# A nanobody against the Flavobacterium Regulator of RpoS, mutation by mutation

The surface this nanobody covers on the Flavobacterium Regulator of RpoS is made of a helix carrying both charged and hydrophobic side chains, a neighbouring β-strand, and the start of another helix. The nanobody's CDR3 lies along the strand, while CDR1, CDR2 and part of the framework face the first helix.

Target sequence: MKFNNVFVVDDDKIHHFIIRKLLESNDIAIEPVFFENGLDAINDLKEKINNGDILPDLILLDINMPVLDGWQFLEEYIGLRIKTTQQIVIHIISSSDSRIDIERAESYKDIVGNYFVKPMTSDAIKSIFLS

Starting nanobody: EVQLLESGGGEVQPGGSLRLSCAASGFTFSSNKMFWYRQAPGKQREWVSTIDTGGSTDYASSVKGRFTISRDNAKNTLYLQMSSLRAEDTAVYYCAKYDIDRRIGRVIWYWGQGTLVTVKP

Predicted starting complex, target first:
């Protein structure tokens, strides 16, 4: 299995359900930790770093979220990554196919792997977890 | 196969001008947004300018008023007219486009090999 500890950061509970079902239907035995906003996810990362706990190795990150959005999450994460040697793969999963968002994501290429446009499909899940 | 081939780079004095070209093949040029990016030594690649399919343009603040992006759909060629060049414009300039993979929704960027622009200090 390519990843063992997965965060899904997305305010859409329907998306959480879809991801869970796609993982199950593809026999991927991973139980993601789901967050409904960027603030809760970044605070969990800070706590894990402070305690020396194991970090996620994959984050599936939405852009448009309340409280702390995906861009703000990425800026916070840049400050955190220097405090740990553990590697995290981050993919953006967003309903946006706008030029501005795709271009902005490219400016984070040092920490963001891929940008995926919703809806998430079985083939997309396979490409992330099994390839 | 998508191919993007930049040309027109070279050395120029401050205040000078250059015109970059990008020959495109392997896709329907007129149906694609096109981009110029640049990468200065020791820095990350940065966005310079965009032109959409209808001809609307946008520019990074650092180049606005000095650079002009244009396209010739009949020749499958993208252009960047650069004027009032400064030492800070020294970089490798890249022609680019992206596609969204229909099957999985992944954004895929295509880049040319780049053309070097050197503005003498």
């Amino acid at each position: 299995m390519k990843f063992n500890n997965v965060f899904v950061v997305d305010d859409d509970k329907i998306h959480h359900f879809i991801i869970r079902k796609l993982l199950e239907s593809n026999d991927i035995a991973i139980e993601p930790v789901f967050f409904e906003n960027g603030l809760d996810a970044i605070n969990d990362l800070k706590e894990k770093i402070n305690n020396g706990d194991i970090l996620p190795d994959l984050i599936l990150l939405d852009i448009n979220m309340p409280v702390l959005d995906g861009w703000q999450f990425l800026e916070e994460y840049i400050g955190l990554r220097i405090k740990t040697t553990q590697q995290i793969v981050i993919h953006i999963i967003s309903s946006s196919d706008s030029r501005i968002d795709i271009e902005r994501a490219e400016s984070y290429k040092d920490i963001v792997g891929n940008y995926f446009v919703k809806p998430m499909t079985s083939d997309a899940i396979k490409s992330i977890f099994l390839s | 196969e998508v191919q993007l081939l930049e040309s027109g780079g070279g050395e120029v004095q401050p205040g000078g001008s250059l015109r970059l070209s990008c020959a495109a093949s392997g896709f329907t040029f007129s149906s694609n947004k096109m981009f110029w990016y640049r990468q200065a030594p020791g820095k990350q690649r940065e966005w310079v300018s965009t032109i959409d399919t209808g001809g609307s343009t946008d520019y990074a603040s650092s180049v606005k008023g000095r650079f002009t992006i244009s396209r010739d759909n009949a020749k499958n060629t993208l252009y960047l007219q650069m004027s009032s060049l400064r030492a800070e414009d020294t970089a490798v300039y890249y022609c680019a486009k992206y596609d969204i993979d229909r099957r999985i929704g992944r954004v895929i960027w295509y880049w040319g090999q780049g053309t070097l622009v050197t503005v003498k200090p």

Residues are numbered sequentially along each chain, without an antibody numbering scheme. All structures and outcomes here come from computational predictions of the interface, and none is measured.

## Y98N and R103H

Both mutations fall in CDR3, where Tyr98 rests on the target's Ile102, and Arg103 lies against the target's Asp123 in a salt bridge. Our model suggests that the pair severely hinders recognition of the target compared with the starting design. The mutant cannot be placed reliably, so it offers no contacts to inspect. Losing the ring, the charge or both could be responsible.

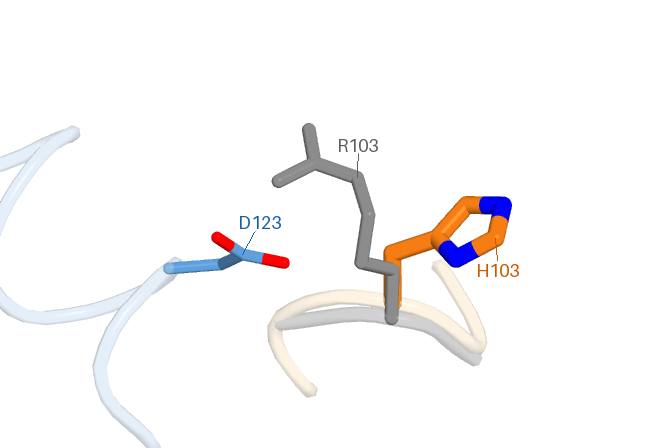
R103H beside target Asp123, with the old side chain in gray, the new one in orange and the target in blue. In every panel, a dashed line is a polar contact in that particular model; the text counts only contacts that most of the models share.

## S56D and R106L

Ser56 in CDR2 makes no lasting contact, while Arg106 in CDR3 lies over Asn114 and Phe116 of the target strand. In this mutant, predicted affinity increases relative to the starting design, and both mutations are carried forward. Asp56 also lacks a stable partner, and Leu106 covers the same residues as the arginine. A hydrophobic side chain plausibly suits the phenylalanine ring better, though the altered overall charge could also contribute.

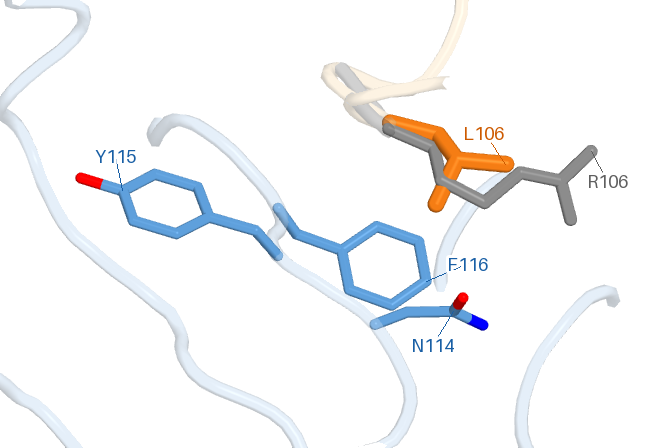
R106L with target Asn114, Tyr115 and Phe116.

## D58Y

Asp58 in CDR2 forms a salt bridge with Arg99 on the target helix. Judged against the best design so far, D58Y confers improved predicted binding, and it is kept. The tyrosine lies against Arg99. In the framework, Gln44 now packs against target Asp110, and Arg45 pairs with target Glu106. A broad ring may be worth more against this arginine than a salt bridge that competes with water.

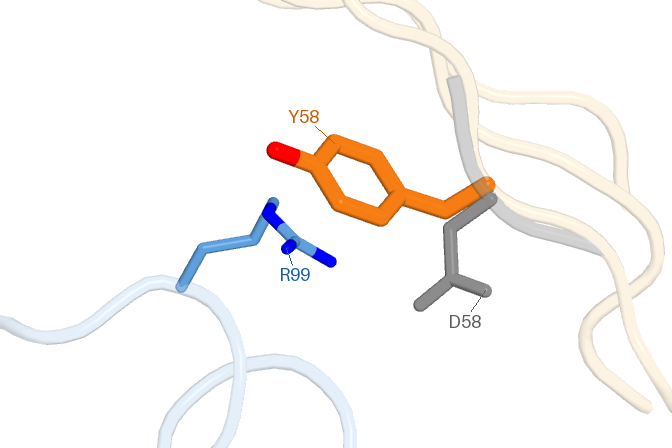
D58Y next to target Arg99.

## K33D and L106I

Lys33 in CDR1 sits against target Arg99, putting like charges together, and Leu106 touches target Asn114 and Phe116. Our model suggests that these mutations enhance recognition, and both join the best design so far. Asp33 forms a salt bridge with Arg99, while Ile106 keeps the leucine's partners. The binder's Thr50 and Tyr98 also settle against Arg99, and its Ile100 reaches target Asp97. Turning repulsion into attraction is the likely explanation, although K33D is not tested alone.

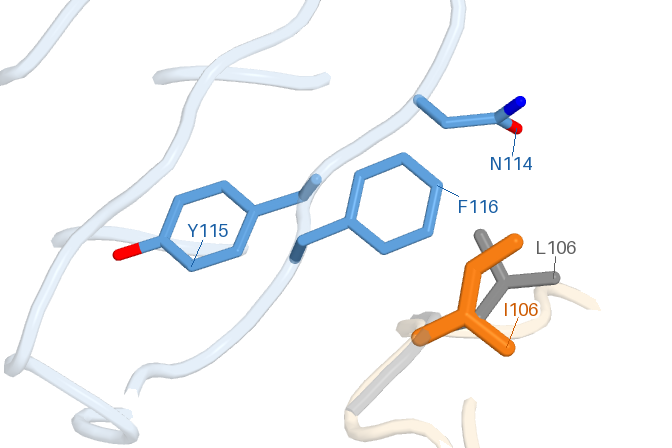
L106I with target Asn114, Tyr115 and Phe116.

## D33R and G105T

Asp33 holds the salt bridge to target Arg99, and Gly105 in CDR3 makes a main-chain hydrogen bond with target Val117. Here predicted affinity drops sharply relative to the best design so far. Arg33 puts a positive charge beside Arg99, and the binder's Tyr98 and Ile100 lose some of their packing. Thr105 keeps the main-chain bond and even adds contacts with Val117. Charge repulsion probably hurts, but fitting a side chain at position 105 may also strain the loop.

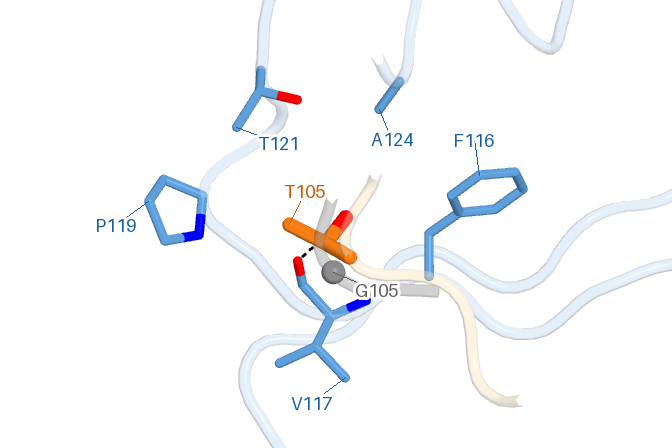
G105T among target Phe116, Val117, Pro119, Thr121 and Ala124.

## Y98I

In the best design so far, Tyr98 spans Arg99 and Ile102 of the target helix. Judged against that design, Y98I greatly diminishes modelled binding. The isoleucine still touches Ile102 but no longer reaches Arg99, and the binder's Ile100 comes away from Ile102. Hydrophobicity alone seems insufficient: the tyrosine's length and flat face probably help organize this part of the interface.

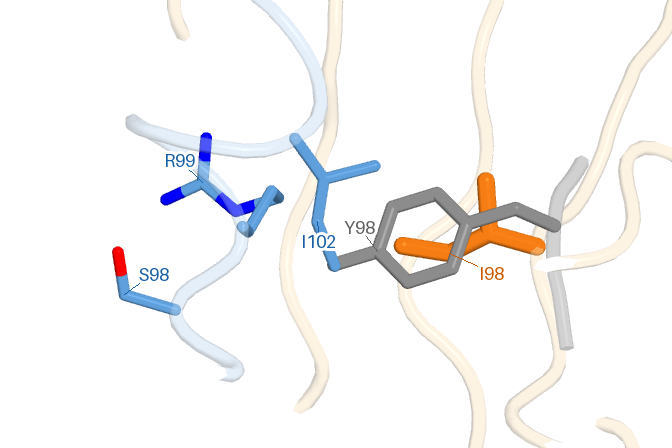
Y98I facing target Ser98, Arg99 and Ile102.

## R102S and I106L

Arg102 in CDR3 forms a salt bridge with Asp97 in a target loop, and Ile106 covers target Asn114 and Phe116. Our model suggests that the pair leaves recognition about the same, so the best design so far stands. Ser102 has no consistent partner, and Leu106 retains the strand contacts. Unless the effects cancel, the salt bridge contributes little and leucine and isoleucine are nearly interchangeable. That would fit K33D supplying the earlier gain.

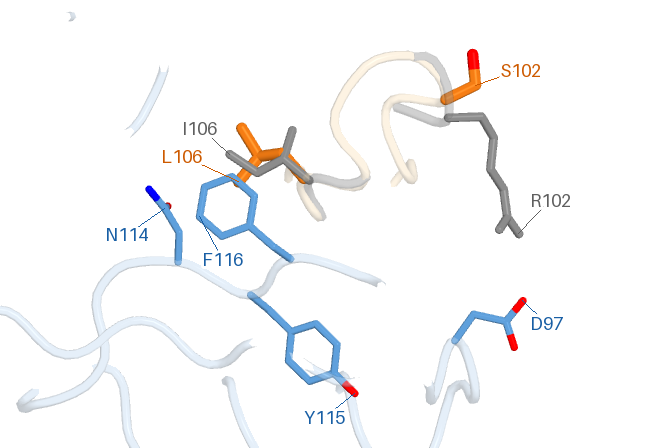
I106L and R102S with target Asp97, Asn114, Tyr115 and Phe116.

## Y58D and I104T

Tyr58 leans on target Arg99, while Ile104 in CDR3 meets Asp123 and Ala124 at the start of the other target helix. This mutant's computed affinity decreases relative to the best design so far. Asp58 does not recover its original salt bridge, and Thr104 keeps the isoleucine's partners. Elsewhere, the binder's Tyr98, Ile100 and Arg102 lose contacts. Removing the ring fits the earlier D58Y result, though a smaller, more polar residue at 104 may add to the cost.

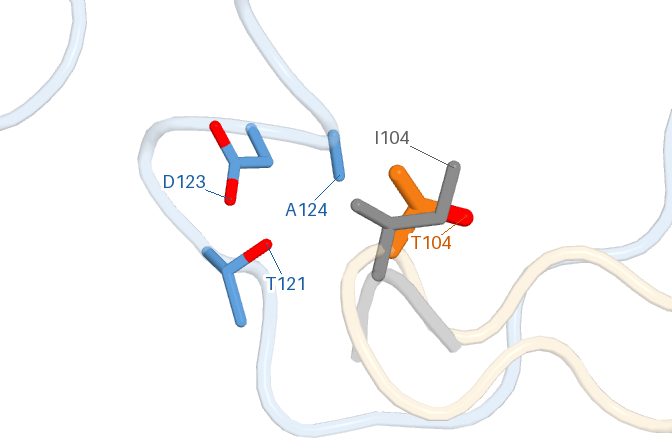
I104T near target Thr121, Asp123 and Ala124.

## Y98L

Leucine replaces the Tyr98 ring that lies across target Arg99 and Ile102. Compared with the best design so far, Y98L is predicted to bind far more weakly. No dependable arrangement of the complex emerges. Since leucine and isoleucine branch differently and both fare badly, the missing tyrosine is a likelier cause than the shape of either replacement.

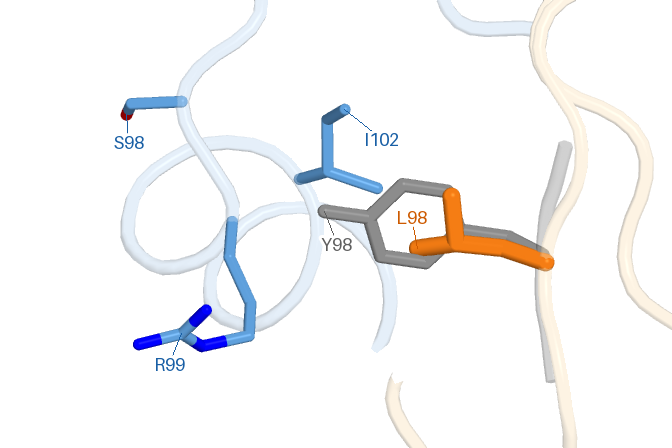
Y98L facing target Ser98, Arg99 and Ile102.

## D33W and W109K

Asp33 pairs with target Arg99. Trp109 in CDR3 covers target Ile102 and Glu106 and hydrogen-bonds to the glutamate. Our model suggests that these mutations strongly hinder recognition relative to the best design so far, and the nanobody's position becomes uncertain. Lysine could in principle pair with Glu106, but it cannot supply the indole's broad surface. With the Asp33 charge removed as well, the loss cannot be assigned to either mutation.

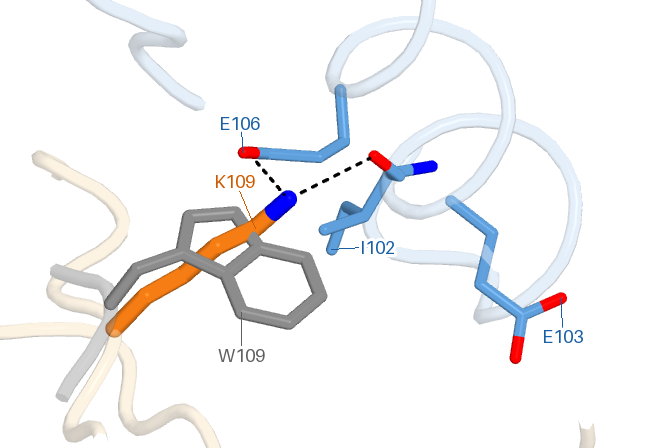
W109K beside target Ile102, Glu103 and Glu106.

## Y98R

This mutation puts a long, charged side chain where Tyr98 contacts target Arg99 and Ile102. Expected affinity falls far below that of the best design so far, and the prediction settles on no clear binding mode. Length evidently does not substitute for the tyrosine ring, and a positive charge near Arg99 probably adds a penalty of its own.

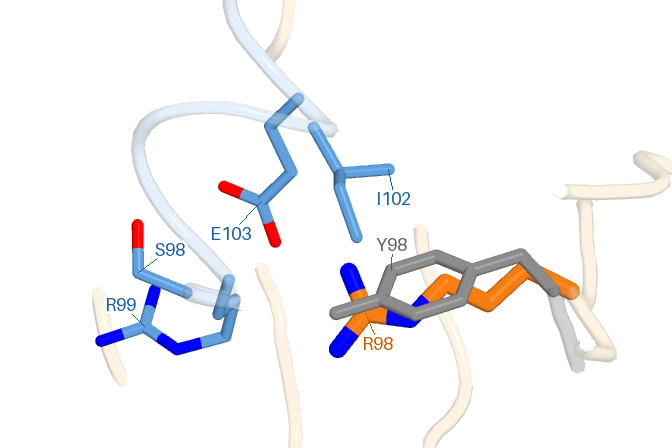
Y98R with target Ser98, Arg99, Ile102 and Glu103.

## F35H

Phe35 in CDR1 rests on Arg99 and Glu103, a turn apart on the target helix. Judged against the best design so far, F35H confers diminished predicted binding. Histidine keeps both partners and adds a hydrogen bond to Glu103, but the binder's Ile100 loses its packing on target Asp97 and Val117, and its Arg45 approaches the like-charged target Lys109. The new bond may not repay the cost of taking a polar ring out of water.

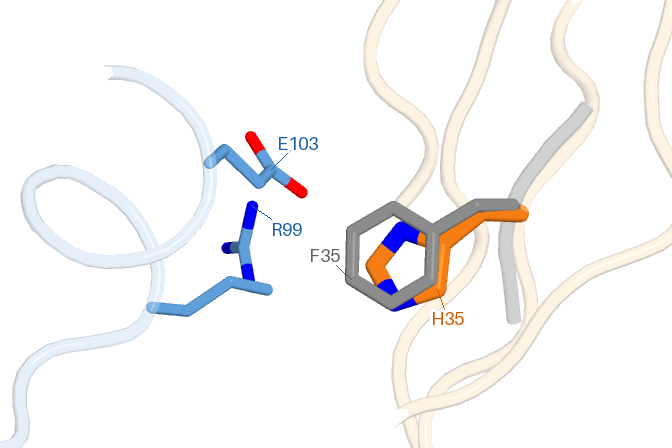
F35H against target Arg99 and Glu103.

## G105D

Gly105 meets the target strand through its main-chain hydrogen bond with Val117. Our model suggests that G105D greatly impairs recognition compared with the best design so far. The mutant yields no trustworthy complex. Glycine probably lets the backbones approach closely, leaving little room for a side chain, especially a charged one that needs water around it.

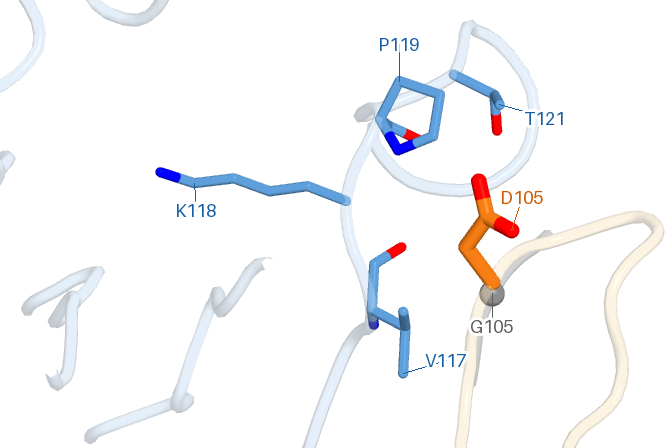
G105D laid onto the earlier design's pose, near target Val117, Lys118, Pro119 and Thr121.

## Y58E and Y98W

Both tyrosines touch target Arg99, and Tyr98 also contacts target Ile102. For this mutant, predicted affinity is much lower than for the best design so far. Its placement is too uncertain to read contacts from. Tryptophan may be too bulky for position 98, and glutamate, like aspartate, may be a poor exchange for the ring at 58, but the effects cannot be separated.

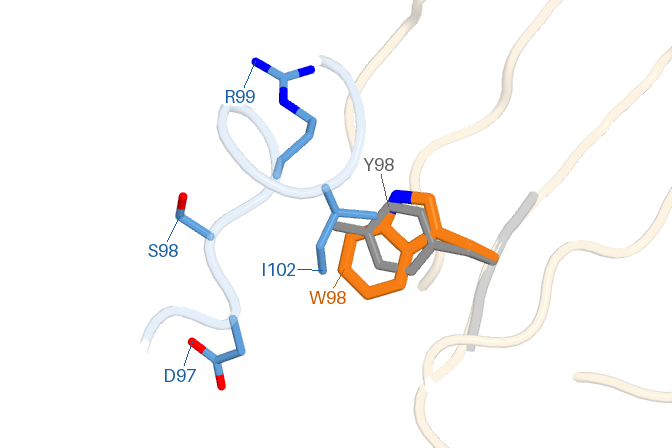
Y98W with target Asp97, Ser98, Arg99 and Ile102.

## Y58K and I104L

Tyr58 lies on target Arg99, and Ile104 on target Asp123 and Ala124. Set against the best design so far, the pair weakens modelled binding. Lys58 only grazes the target's Arg99 and Ile100, while Leu104 keeps Asp123 but loses Ala124. The binder's Arg102 also gives up its salt bridge. A positive charge in place of the ring seems unfavorable, and leucine may fit the end of the helix less snugly.

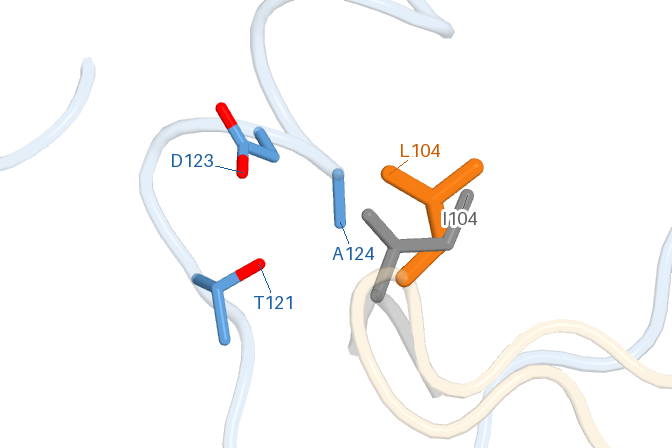
I104L near target Thr121, Asp123 and Ala124.

## F35I

A branched aliphatic side chain replaces the Phe35 ring, which contacts target Arg99 and Glu103. Our model suggests that F35I hinders recognition relative to the best design so far. Ile35 touches Glu103 but misses Arg99, and a new contact between the binder's Trp109 and Glu103 apparently does not compensate. Taken with F35H, this suggests that the position favors both reach and a nonpolar surface.

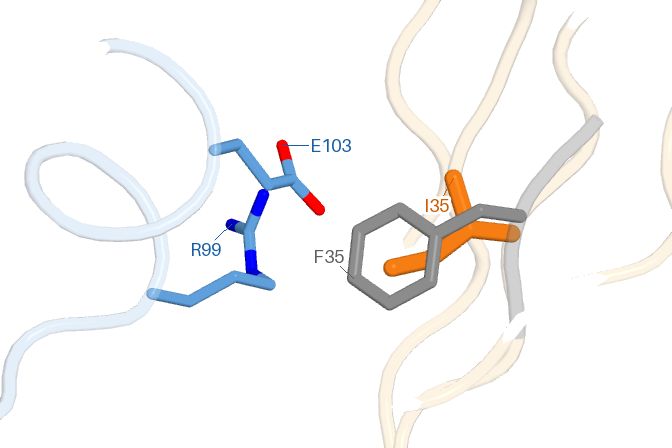
F35I against target Arg99 and Glu103.

## G105W

The largest side chain goes in at Gly105, whose backbone bonds to that of target Val117. Judged against the best design so far, G105W confers far poorer predicted binding. The nanobody again has no well-defined position on the target. Acidic and aromatic replacements both fare badly, as does the double mutant carrying threonine, so limited space or a backbone shape suited to glycine is the likely common cause.

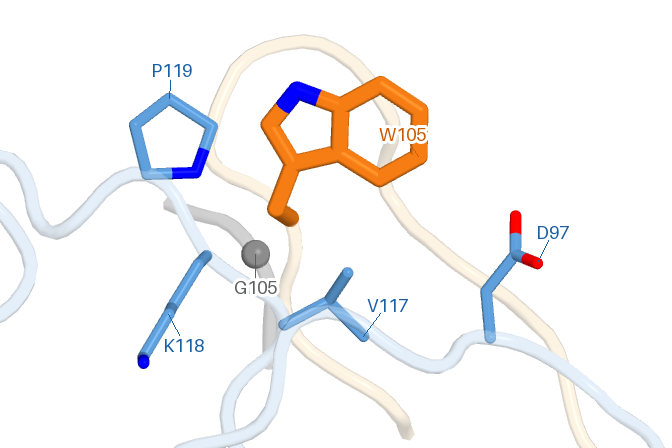
G105W laid onto the earlier design's pose, near target Asp97, Val117, Lys118 and Pro119.

## K33D, S56D, D58Y and R106I together

The best design overall is the one reached with K33D and L106I, which also carries S56D and D58Y. It is predicted to bind far better than the starting nanobody, and its interface is modelled with confidence.

Final nanobody: EVQLLESGGGEVQPGGSLRLSCAASGFTFSSNDMFWYRQAPGKQREWVSTIDTGGDTYYASSVKGRFTISRDNAKNTLYLQMSSLRAEDTAVYYCAKYDIDRRIGIVIWYWGQGTLVTVKP

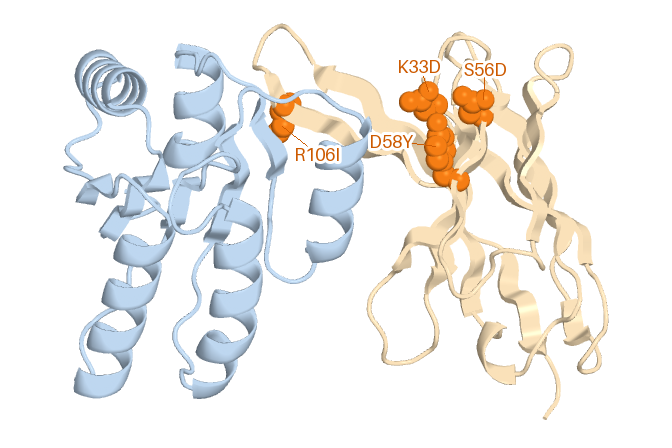
The whole final complex, with the target in pale blue, the nanobody in pale orange and the side chains that differ from the start as orange spheres.

## What this target wants from a binder

The predictions favor surrounding the target's Arg99 with an acidic partner and aromatic rings: Asp33 for the salt bridge, and Phe35, Tyr58 and Tyr98 for packing. Tyr98 looks particularly demanding, since every mutant that replaces it fares far worse. Further along the helix, the binder's Trp109 covers target Ile102 and Glu106, although its contribution is never isolated.

Along the strand, they favor a close backbone fit, with the binder's Gly105 and Val107 hydrogen-bonded to target Val117 and Tyr115, respectively. Either isoleucine or leucine at binder position 106 appears to suit target Phe116. Isoleucine is a reasonable choice at 104, though that evidence comes from double mutants, and the salt bridge from Arg102 seems dispensable.

On the binder, the predictions argue against positive charge facing target Arg99, a side chain at position 105, and trading the rings at 35, 58 and 98 for aliphatic or more polar groups. An added hydrogen bond is no guarantee of better predicted binding when the surrounding packing suffers.